# Reading an antibody interface on a bacterial FDX-ACB domain, one mutation at a time

The residue that stands out at this site is an arginine, the last one in the target chain shown and the only positively charged side chain in a patch otherwise made of acids, aromatics and small residues. The target is the FDX-ACB domain of the phenylalanine–tRNA ligase beta subunit from *Anaplasma marginale*, part of the enzyme that loads phenylalanine onto its tRNA. The binder is an antibody Fv, one heavy-chain and one light-chain variable domain.

Target sequence: HKYQPVKRDFAFVLDQGVQSQALVDVVGCIPGVAEVSVFDFYCGDNIPEGKVSIAVAVVMISKVGTMTESEIKDVSERIIALVAQKLGGELR

Starting design: VH: EVHLQQSGPELVKPGASVKMSCKTSGYTSTNYDMHWMKQSHGKSLEWIGGIMISKGKPTYNQKFKVRATLTVGRSSSTAYMDLRSLTSEDSAVYYCVRDQHRRGYLIQVWGAGTTVTVSS VL: DIVLTQSPGSLTVSLGQRATISCRASESLELFGVNMLHWYQQKPGQSPKLLIYRASNLAFGIPARFNGSGSGTDFALTINPVEADDVATYFCQQALRSPSTFGGGTKLEIK

Predicted complex (target, then binder):
């Protein structure tokens, strides 16, 4: 039986030229991430010109047990850092 | 239930400034946007500006940027708009609007509006 | 700024009939397959209320007799059947580019 997955939502502000698939691909490569899906986006008011906010649902799972709060935090910080590094995205 | 409580009506002379408030009550999260809208009598709405509450930085419609200042008081859950150098064209109802984006829903709450009358 | 043109400016219908309000945008409102157009209802003496977001999604608590349709530059709000409680002015809003902009409004009356 699989261990219970952890689900977390993230929203990133990205250049409109960045495709949502690029966000999914970047996040999906992180160890501990099992699934990534886009479920919403927002643009216009309160978002800088030429940018979009893209929301993703991330399913995290451990191969060795139920994830601890520390492990969830570590994966989350990796997601945020890598999206910033690879795509110039900022957590909303 | 979230409610937005706006400050009362303002009657001012041309050239004056007004500072209006919008207090959030009820259950609140910190992940929402606040917007300010202008509606002149019998007309449509104009977006003045807004703040992503998590970031605290305002953004403005260029039309209003020189005369409007948006701030937040986080401890009081109150957003403010200071509008300066008023003319008769600024007579309107001003609304604060809270947008919260939650898993396929846009949850939107409007204040009742602050009426500003600029009389010469 | 993106210009939204609503038609008609006013509309009178009988109870139980269909009302259709048009909103045309000066440029496409589509981004990533999603149309960034919202519809609002404003009853006399009240603040606006969100009816439809992203062209076709019913806002929370809004009855199913309200329906949004269209894509790109052409959008419609349909009310079927019209009830007495629907007397109001209706606005479309584009949310694609800042500053967001609104249509001029359509006043719905019942004869």
């Amino acid at each position: 039986h699989k261990y219970q997955p952890v689900k977390r939502d993230f929203a990133f502000v990205l250049d409109q030229g960045v495709q949502s698939q690029a966000l999914v691909d970047v996040v999906g490569c992180i160890p501990g991430v099992a699934e990534v899906s886009v479920f919403d986006f927002y643009c216009g008011d309160n978002i800088p010109e030429g940018k979009v906010s893209i929301a993703v649902a991330v399913v995290m799972i451990s191969k060795v047990g139920t994830m601890t709060e520390s492990e969830i935090k570590d994966v989350s910080e990796r997601i945020i850092a890598l999206v910033a590094q690879k795509l110039g995205g900022e957590l909303r | 239930e979230v409610h937005l409580q706006q400050s009362g009506p303002e009657l001012v002379k041309p050239g004056a400034s007004v500072k209006m408030s919008c207090k959030t009550s009820g259950y609140t999260s910190t992940n929402y946007d606040m917007h300010w809208m202008k509606q002149s009598h019998g007309k449509s709405l104009e977006w003045i500006g807004g703040i992503m509450i998590s970031k605290g930085k305002p953004t403005y419609n260029q039309k209003f940027k020189v005369r409007a200042t948006l701030t937040v008081g986080r401890s009081s859950s109150t957003a403010y708009m200071d509008l300066r150098s008023l003319t008769s064209e600024d007579s309107a109802v001003y609304y604060c609007v809270r947008d919260q984006h939650r898993r396929g829903y846009l949850i939107q709450v409007w204040g009742a509006g602050t009426t500003v009358t600029v009389s010469s | 700024d993106i210009v939204l043109t609503q038609s008609p400016g006013s509309l009178t219908v009988s109870l139980g009939q269909r009302a259709t309000i048009s909103c045309r945008a000066s440029e496409s409102l589509e981004l990533f397959g999603v149309n960034m157009l919202h519809w609002y209802q404003q009853k006399p003496g009240q603040s606006p209320k969100l009816l439809i977001y992203r062209a076709s999604n019913l806002a929370f608590g809004i009855p199913a007799r309200f329906n949004g349709s269209g894509s790109g530059t052409d959008f419609a709000l349909t009310i079927n059947p019209v009830e007495a409680d629907d007397v109001a002015t209706y606005f479309c809003q584009q949310a694609l580019r800042s500053p967001s902009t609104f249509g001029g409004g359509t006043k719905l009356e019942i004869k």

Numbering runs sequentially along each chain, so it won't match the usual antibody schemes. Both the structures and the binding changes below are what a computational model predicts; none of it was observed in an experiment.

In the starting model, the heavy-chain covered that arginine, Arg92, along with target Asn46 and Asp9. The light-chain sat over target Phe41, Cys43 and Gly44. Both chains reached target Asp40 and Asp45. Each step below tried a change on the best design so far, which I'll call the reference.

## The light-chain edge: CDR-L2 and CDR-L3

Step 1 was light-chain Arg54 to Tyr. Arg54 sits in CDR-L2, where it formed a salt bridge with target Asp40. Swapped into the reference, the mutation was predicted to impair binding to the target severely, so the reference stayed as it was. The model could not settle Tyr54 into a reliable position. A likely reason is charge: tyrosine has no positive group to pair with the aspartate.

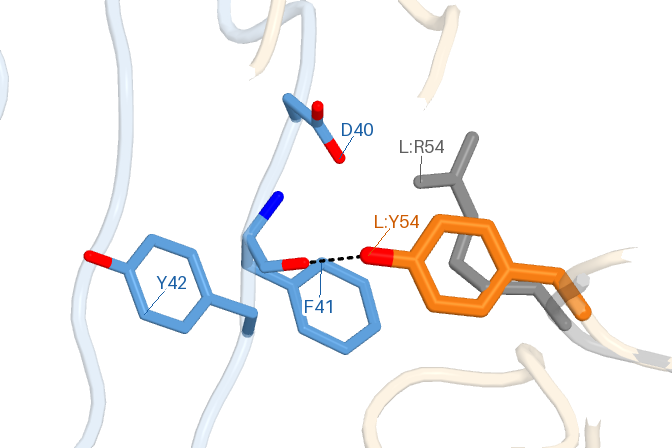
Light-chain Arg54 to Tyr near target Asp40, Phe41 and Tyr42, with the old side chain in gray, the new one in orange and the target's residues in blue. Each close-up shows one of several predicted models, with close polar atoms joined by dashes; the text counts only contacts that most of the models share.

Step 2 was light-chain Ser100 to His, in CDR-L3. Ser100 hydrogen-bonded to target Asp45 through both its backbone and its side chain. Scoring of the mutation against the target placed it far below the reference in predicted binding, and it was dropped. No dependable placement came out for His100. The probable problem is size, since an imidazole ring takes up much more room than serine's small hydroxyl group.

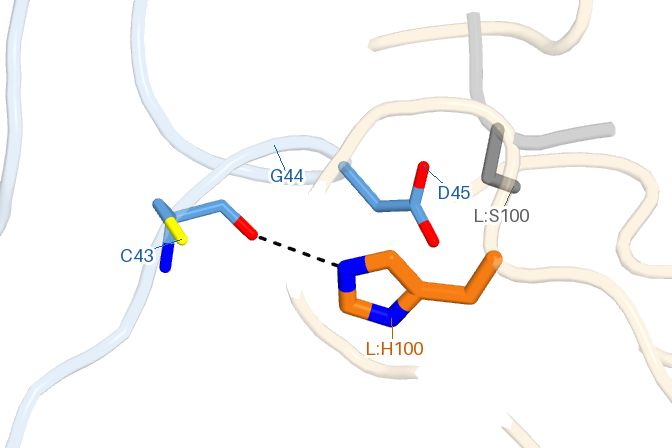
Light-chain Ser100 to His, shown with target Cys43, Gly44 and Asp45.

## The heavy-chain center: CDR-H3 and CDR-H1

Step 3 was heavy-chain His101 to Arg, in CDR-H3. His101 made a hydrogen bond to target Asp40. The mutation, when placed in the reference, was predicted to shift binding to the target favorably, and the new design became the reference. Arg101 formed a salt bridge with Asp40 and also packed against it and target Tyr42. Arginine's full positive charge probably suits an acidic partner better than histidine, which is often neutral. Nearby, heavy-chain Arg103 gained packing on target Ala57, while light-chain Leu31 shifted its packing from target Phe41 to Val52.

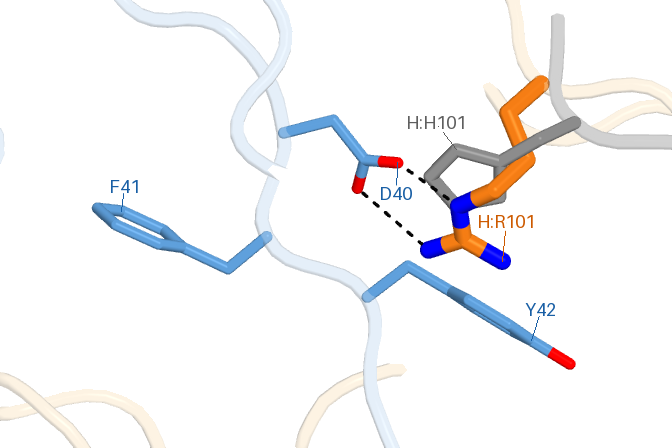
Heavy-chain His101 to Arg, shown with target Asp40, Phe41 and Tyr42.

Step 4 was heavy-chain Asp33 to Gly, in CDR-H1. Asp33 held the salt bridge to target Arg92. Upon this mutation, the complex with the target was predicted to form far less readily, and the reference was kept. Gly33 had no trustworthy pose. Glycine has no side chain to offer the arginine, so the loss of a charged partner is the simplest explanation.

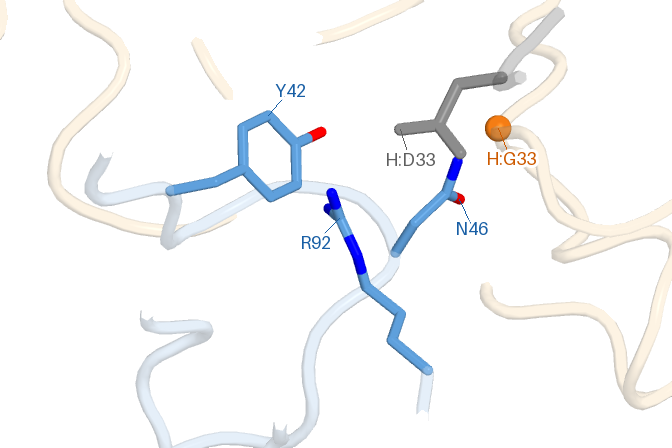
Heavy-chain Asp33 to Gly, shown with target Tyr42, Asn46 and Arg92.

## CDR-L3 and CDR-H2 around target Asp45 and Asn46

Step 5 was light-chain Ser100 to Asp, at the position already tested with histidine. The serine still made its backbone and side-chain hydrogen bonds to target Asp45. What the mutation produced, where the target is concerned, was much weaker predicted binding, so it was not carried forward. The model gave no reliable pose for Asp100. Aspartate is only a little larger than serine, but it also puts a negative charge beside an acidic target residue, which probably added to the trouble.

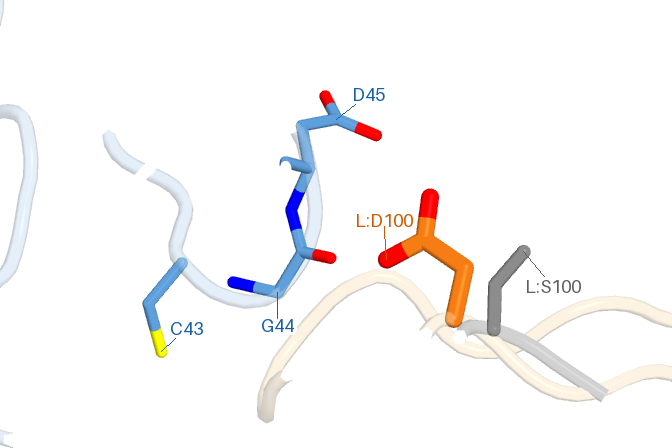
Light-chain Ser100 to Asp, shown with target Cys43, Gly44 and Asp45.

Step 6 was light-chain Ser100 to Arg, which reversed the charge at the same spot. The residue being replaced had the same two kinds of hydrogen bond to target Asp45. The model suggested that the mutation left affinity for the target far lower than before, and the reference did not change. Arg100 could not be placed with confidence. An opposite charge facing Asp45 was evidently not enough, which points back to size as the shared difficulty.

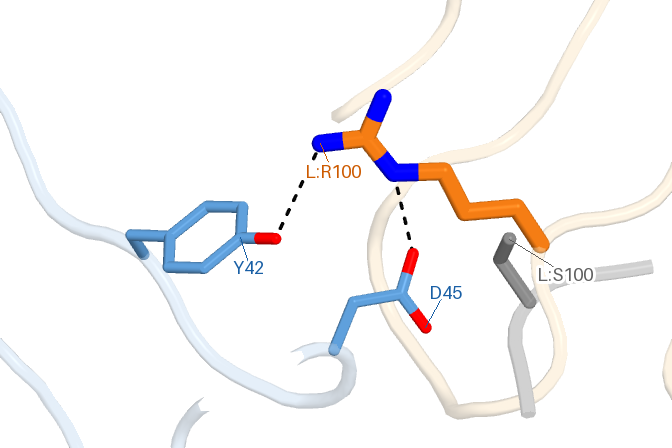
Light-chain Ser100 to Arg, shown with target Tyr42 and Asp45.

Step 7 was heavy-chain Ile51 to Leu, in CDR-H2. In the reference, Ile51 lay near target Asn46 with no firm contact. Swapped into the reference, the mutation was predicted to leave binding to the target about the same, so it was not adopted. Leu51 made a hydrogen bond to Asn46 through its backbone. The two side chains are both nonpolar and alike in size, which fits so small an effect.

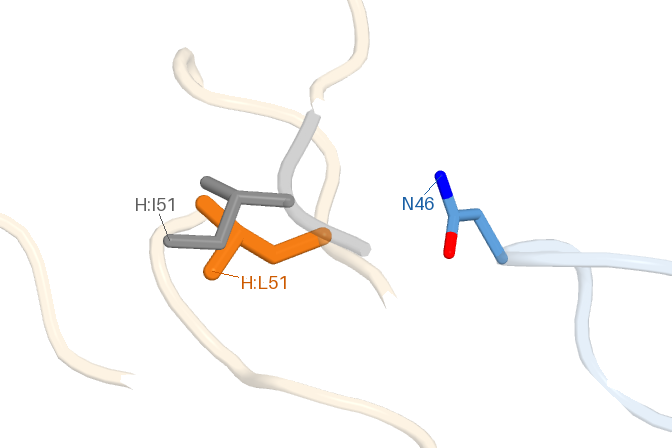
Heavy-chain Ile51 to Leu, shown with target Asn46.

Step 8 was heavy-chain Gly50 to Phe, also in CDR-H2. Gly50 came close to target Asn46 but made no settled contact. Scoring of the mutation against the target placed it far below the reference in predicted binding, and Gly50 was retained. The model found no convincing position for Phe50. A large aromatic ring where there had been no side chain at all probably crowded the interface.

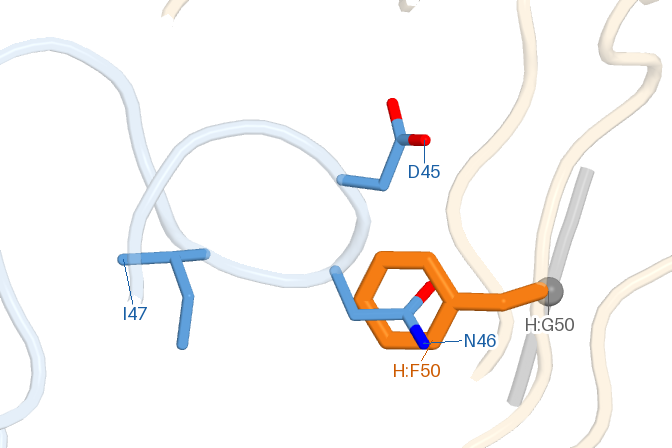
Heavy-chain Gly50 to Phe, with the variant laid onto the earlier design's pose, shown with target Asp45, Asn46 and Ile47.

Step 9 was light-chain Ser100 to Leu, a nonpolar choice for the serine that hydrogen-bonded to target Asp45. The mutation, when placed in the reference, was predicted to shift binding to the target strongly in the unfavorable direction, and serine stayed. Leu100 had no reliable pose. Leucine is bulkier than serine and cannot hydrogen-bond through its side chain, so either feature could have hurt.

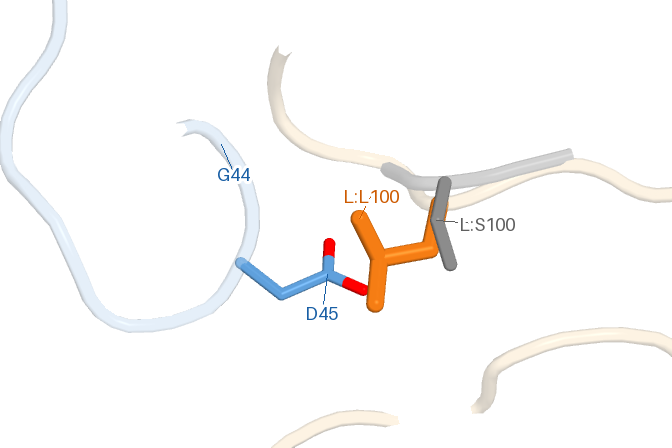
Light-chain Ser100 to Leu, with the variant laid onto the earlier design's pose, shown with target Gly44 and Asp45.

## CDR-L3 and CDR-L1 over target Phe41 and Cys43

Step 10 was light-chain Leu96 to Thr, in CDR-L3. Leu96 lay at the margin of target Cys43 and Gly44, close but not firmly engaged. Upon this mutation, the complex with the target was predicted to form less readily, and the reference was kept. Thr96 sat at the same margin, but its CDR-L1 neighbors lost packing: Leu31 on target Val52, Val34 on Phe41 and Met36 on Cys43. Threonine is smaller and more polar, so it may have supported those nonpolar neighbors less well.

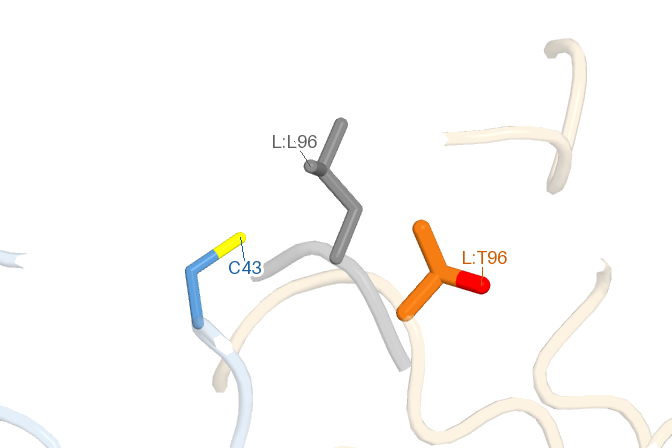
Light-chain Leu96 to Thr, shown with target Cys43.

Step 11 was light-chain Ser100 to Phe, which put an aromatic ring in place of the serine bonded to target Asp45. What the mutation produced, where the target is concerned, was much weaker predicted binding, and it was set aside. Phe100 could not be positioned reliably. Across every replacement tried here, whether charged, nonpolar or aromatic, the common feature was a side chain larger than serine's.

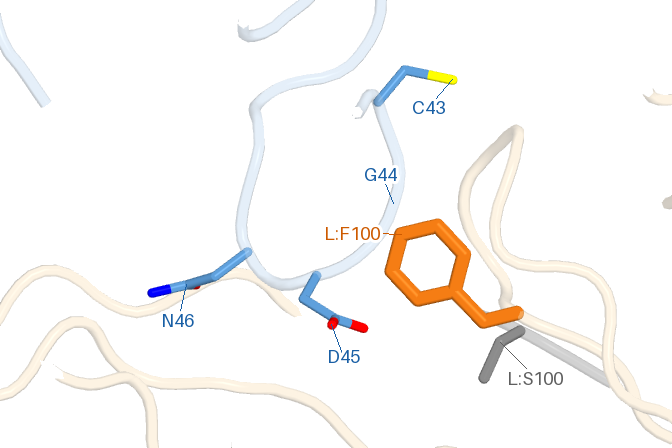
Light-chain Ser100 to Phe, shown with target Cys43, Gly44, Asp45 and Asn46.

Step 12 was light-chain Met36 to Val, in CDR-L1. Met36 packed against target Cys43. The model suggested that the mutation left affinity for the target lower than before, so methionine was kept. Val36 had no lasting contact with the target, probably because its side chain is shorter. Light-chain Leu31 and Phe32 also lost packing on target Val52 and Gln16. On the heavy-chain, Lys55 gained packing on target Glu90 and Thr59 a hydrogen bond to the backbone of Asn46, but these did not make up the difference.

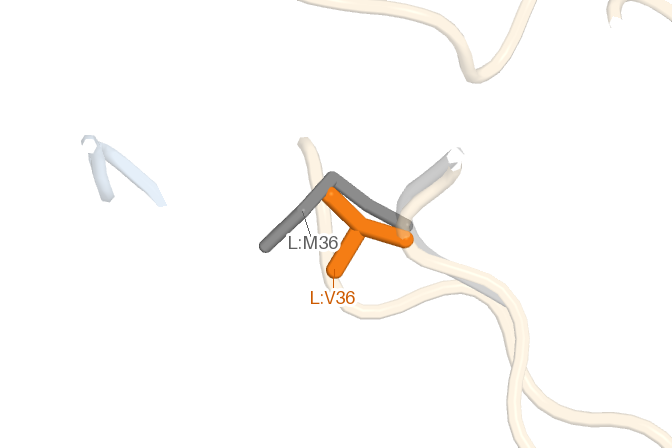
Light-chain Met36 to Val, with the old binder laid onto the new pose and no target residue close enough to be drawn.

Step 13 was light-chain Met36 to Phe, a larger side chain in the place of the methionine that packed on target Cys43. Swapped into the reference, the mutation was predicted to boost binding to the target, and it was carried forward. Phe36 packed on Phe41, Tyr42 and Cys43. Its broad nonpolar ring probably suits this aromatic patch. Leu31 lost its packing on Val52 here as well as in step 12, so that contact does not track the outcome.

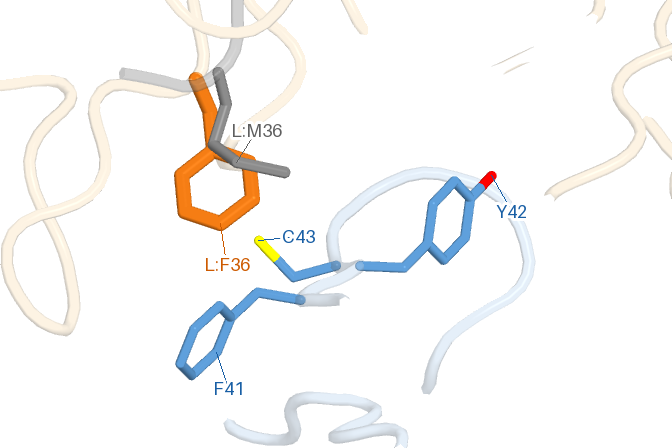
Light-chain Met36 to Phe, shown with target Phe41, Tyr42 and Cys43.

## CDR-H3, CDR-L1 and the heavy-chain grip on Arg92

Step 14 was heavy-chain Gly104 to Arg, in CDR-H3. Gly104 approached target Phe39 without gripping it. Scoring of the mutation against the target placed it far below the reference in predicted binding, and glycine stayed. Arg104 had no believable pose. A long, charged side chain probably could not be accommodated where glycine had left the space open.

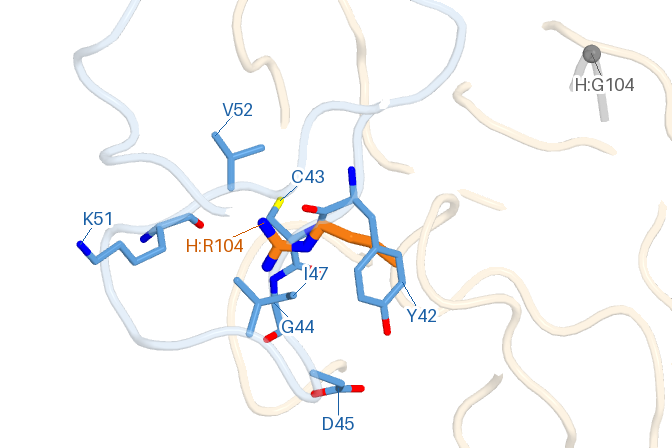
Heavy-chain Gly104 to Arg, with the variant laid onto the earlier design's pose, shown with target residues including Tyr42, Cys43, Gly44, Asp45 and Val52.

Step 15 was light-chain Phe32 to Met, in CDR-L1. Phe32 packed on target Gln16, Phe41 and Val52. The mutation, when placed in the reference, was predicted to shift binding to the target favorably, and it became part of the new reference. Met32 kept its packing on Gln16 and Val52 but gave up Phe41, and heavy-chain Thr59 lost its packing on Asn46. The contacts do not explain the gain; they show only that another nonpolar side chain could serve here.

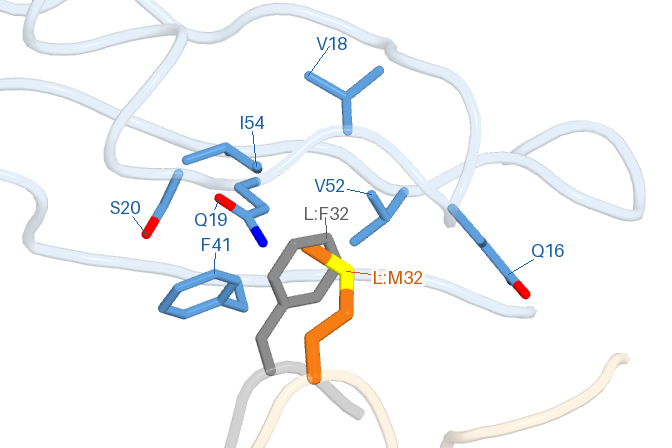
Light-chain Phe32 to Met, shown with target residues including Gln16, Phe41, Val52 and Ile54.

Step 16 combined two heavy-chain mutations, Asp33 to Leu and Lys55 to His. Asp33 held its salt bridge to target Arg92. Lys55, in CDR-H2, had a salt bridge with target Glu90, a hydrogen bond to the backbone of Leu91 and packing on Arg92. Upon this pair of mutations, the complex with the target was predicted to form less readily, and the reference stood. Leu33 packed on Tyr42 and Asn46, while His55 held no steady contact. The likely cause is the loss of charged pairing at this end of the target, though the two mutations' shares cannot be separated.

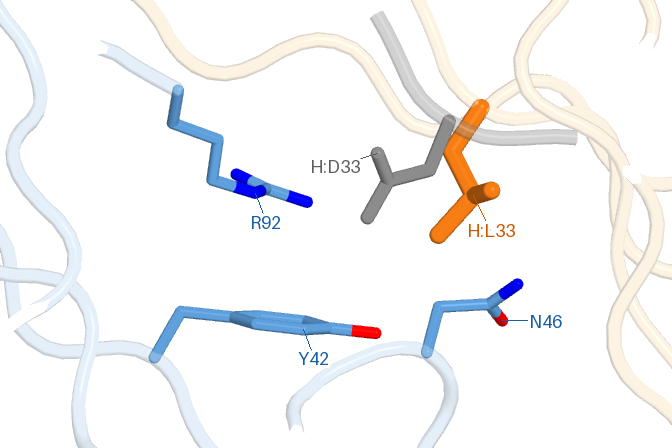
Heavy-chain Asp33 to Leu, from the step that also changed Lys55 to His, shown with target Tyr42, Asn46 and Arg92.

Step 17 combined two mutations in CDR-H3, heavy-chain Arg102 to Gly and Tyr105 to Gln. Arg102 only skirted target Asp9 and Phe39, and Tyr105 had no steady contact. What the pair produced, where the target is concerned, was tighter predicted binding, and both were carried forward. Gln105 hydrogen-bonded to Asp40 and Ser53 and packed on Asp40 and Ala55, while Gly102 touched nothing firmly. Heavy-chain Arg101 gained a salt bridge with Asp9, Arg103 a hydrogen bond to that residue's backbone, and Asp33 a hydrogen bond to Asn46. Glutamine's polar side chain probably suits this polar spot, but the pair was never split, so neither mutation can take the credit alone.

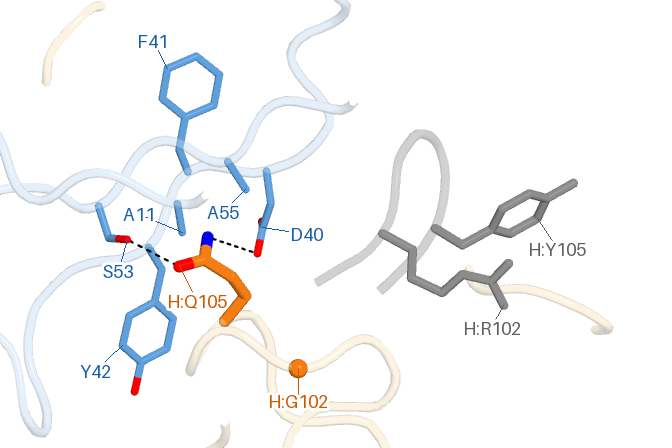
Heavy-chain Arg102 to Gly and Tyr105 to Gln, with the old binder laid onto the new pose, shown with target residues including Ala11, Asp40, Tyr42, Ser53 and Ala55.

## The resulting design

The design from step 17 was the best overall, with binding predicted to be far stronger than at the start. It carried heavy-chain Arg101, Gly102 and Gln105, and light-chain Met32 and Phe36.

Final design: VH: EVHLQQSGPELVKPGASVKMSCKTSGYTSTNYDMHWMKQSHGKSLEWIGGIMISKGKPTYNQKFKVRATLTVGRSSSTAYMDLRSLTSEDSAVYYCVRDQRGRGQLIQVWGAGTTVTVSS VL: DIVLTQSPGSLTVSLGQRATISCRASESLELMGVNFLHWYQQKPGQSPKLLIYRASNLAFGIPARFNGSGSGTDFALTINPVEADDVATYFCQQALRSPSTFGGGTKLEIK

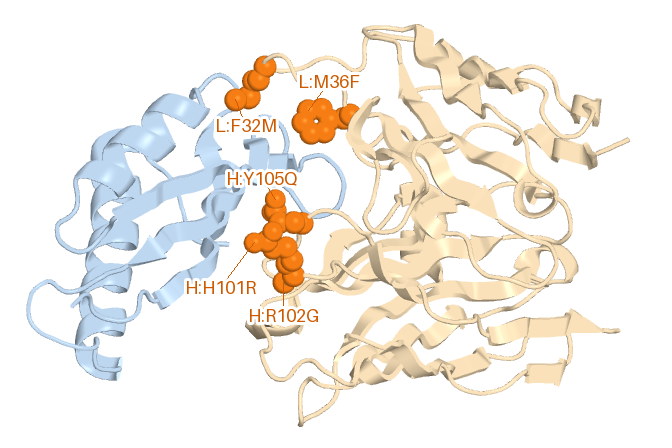
The whole final complex, with the target in pale blue, the binder in pale orange and the side chains that differ from the start as orange spheres.

## What this target wants from a binder

The predictions favored matching the target's charges. Light-chain position 54 did best with arginine facing Asp40. At heavy-chain 101, arginine was preferred to histidine, and it paired with Asp40 when introduced and with Asp9 in the final model. Heavy-chain 33 favored aspartate for Arg92: glycine did far worse, and leucine did worse in a pair that also removed Lys55. That makes lysine at 55 a reasonable choice, but not a proven need.

Over Phe41, Tyr42 and Cys43, the predictions favored a large nonpolar side chain at light-chain 36, with phenylalanine ahead of methionine and methionine ahead of valine. At light-chain 32, methionine was preferred to phenylalanine, for reasons the contacts leave open. Leucine was preferred to threonine at light-chain 96, and heavy-chain 51 accepted isoleucine or leucine about equally.

Light-chain 100 called for a small serine against Asp45, as all five larger replacements were predicted to be far worse. Bulk is also best avoided at heavy-chain 50 and 104, although only one replacement for glycine was tried at each. Glycine at heavy-chain 102 with glutamine at 105 was favored as a pair, and glutamine made the direct contacts.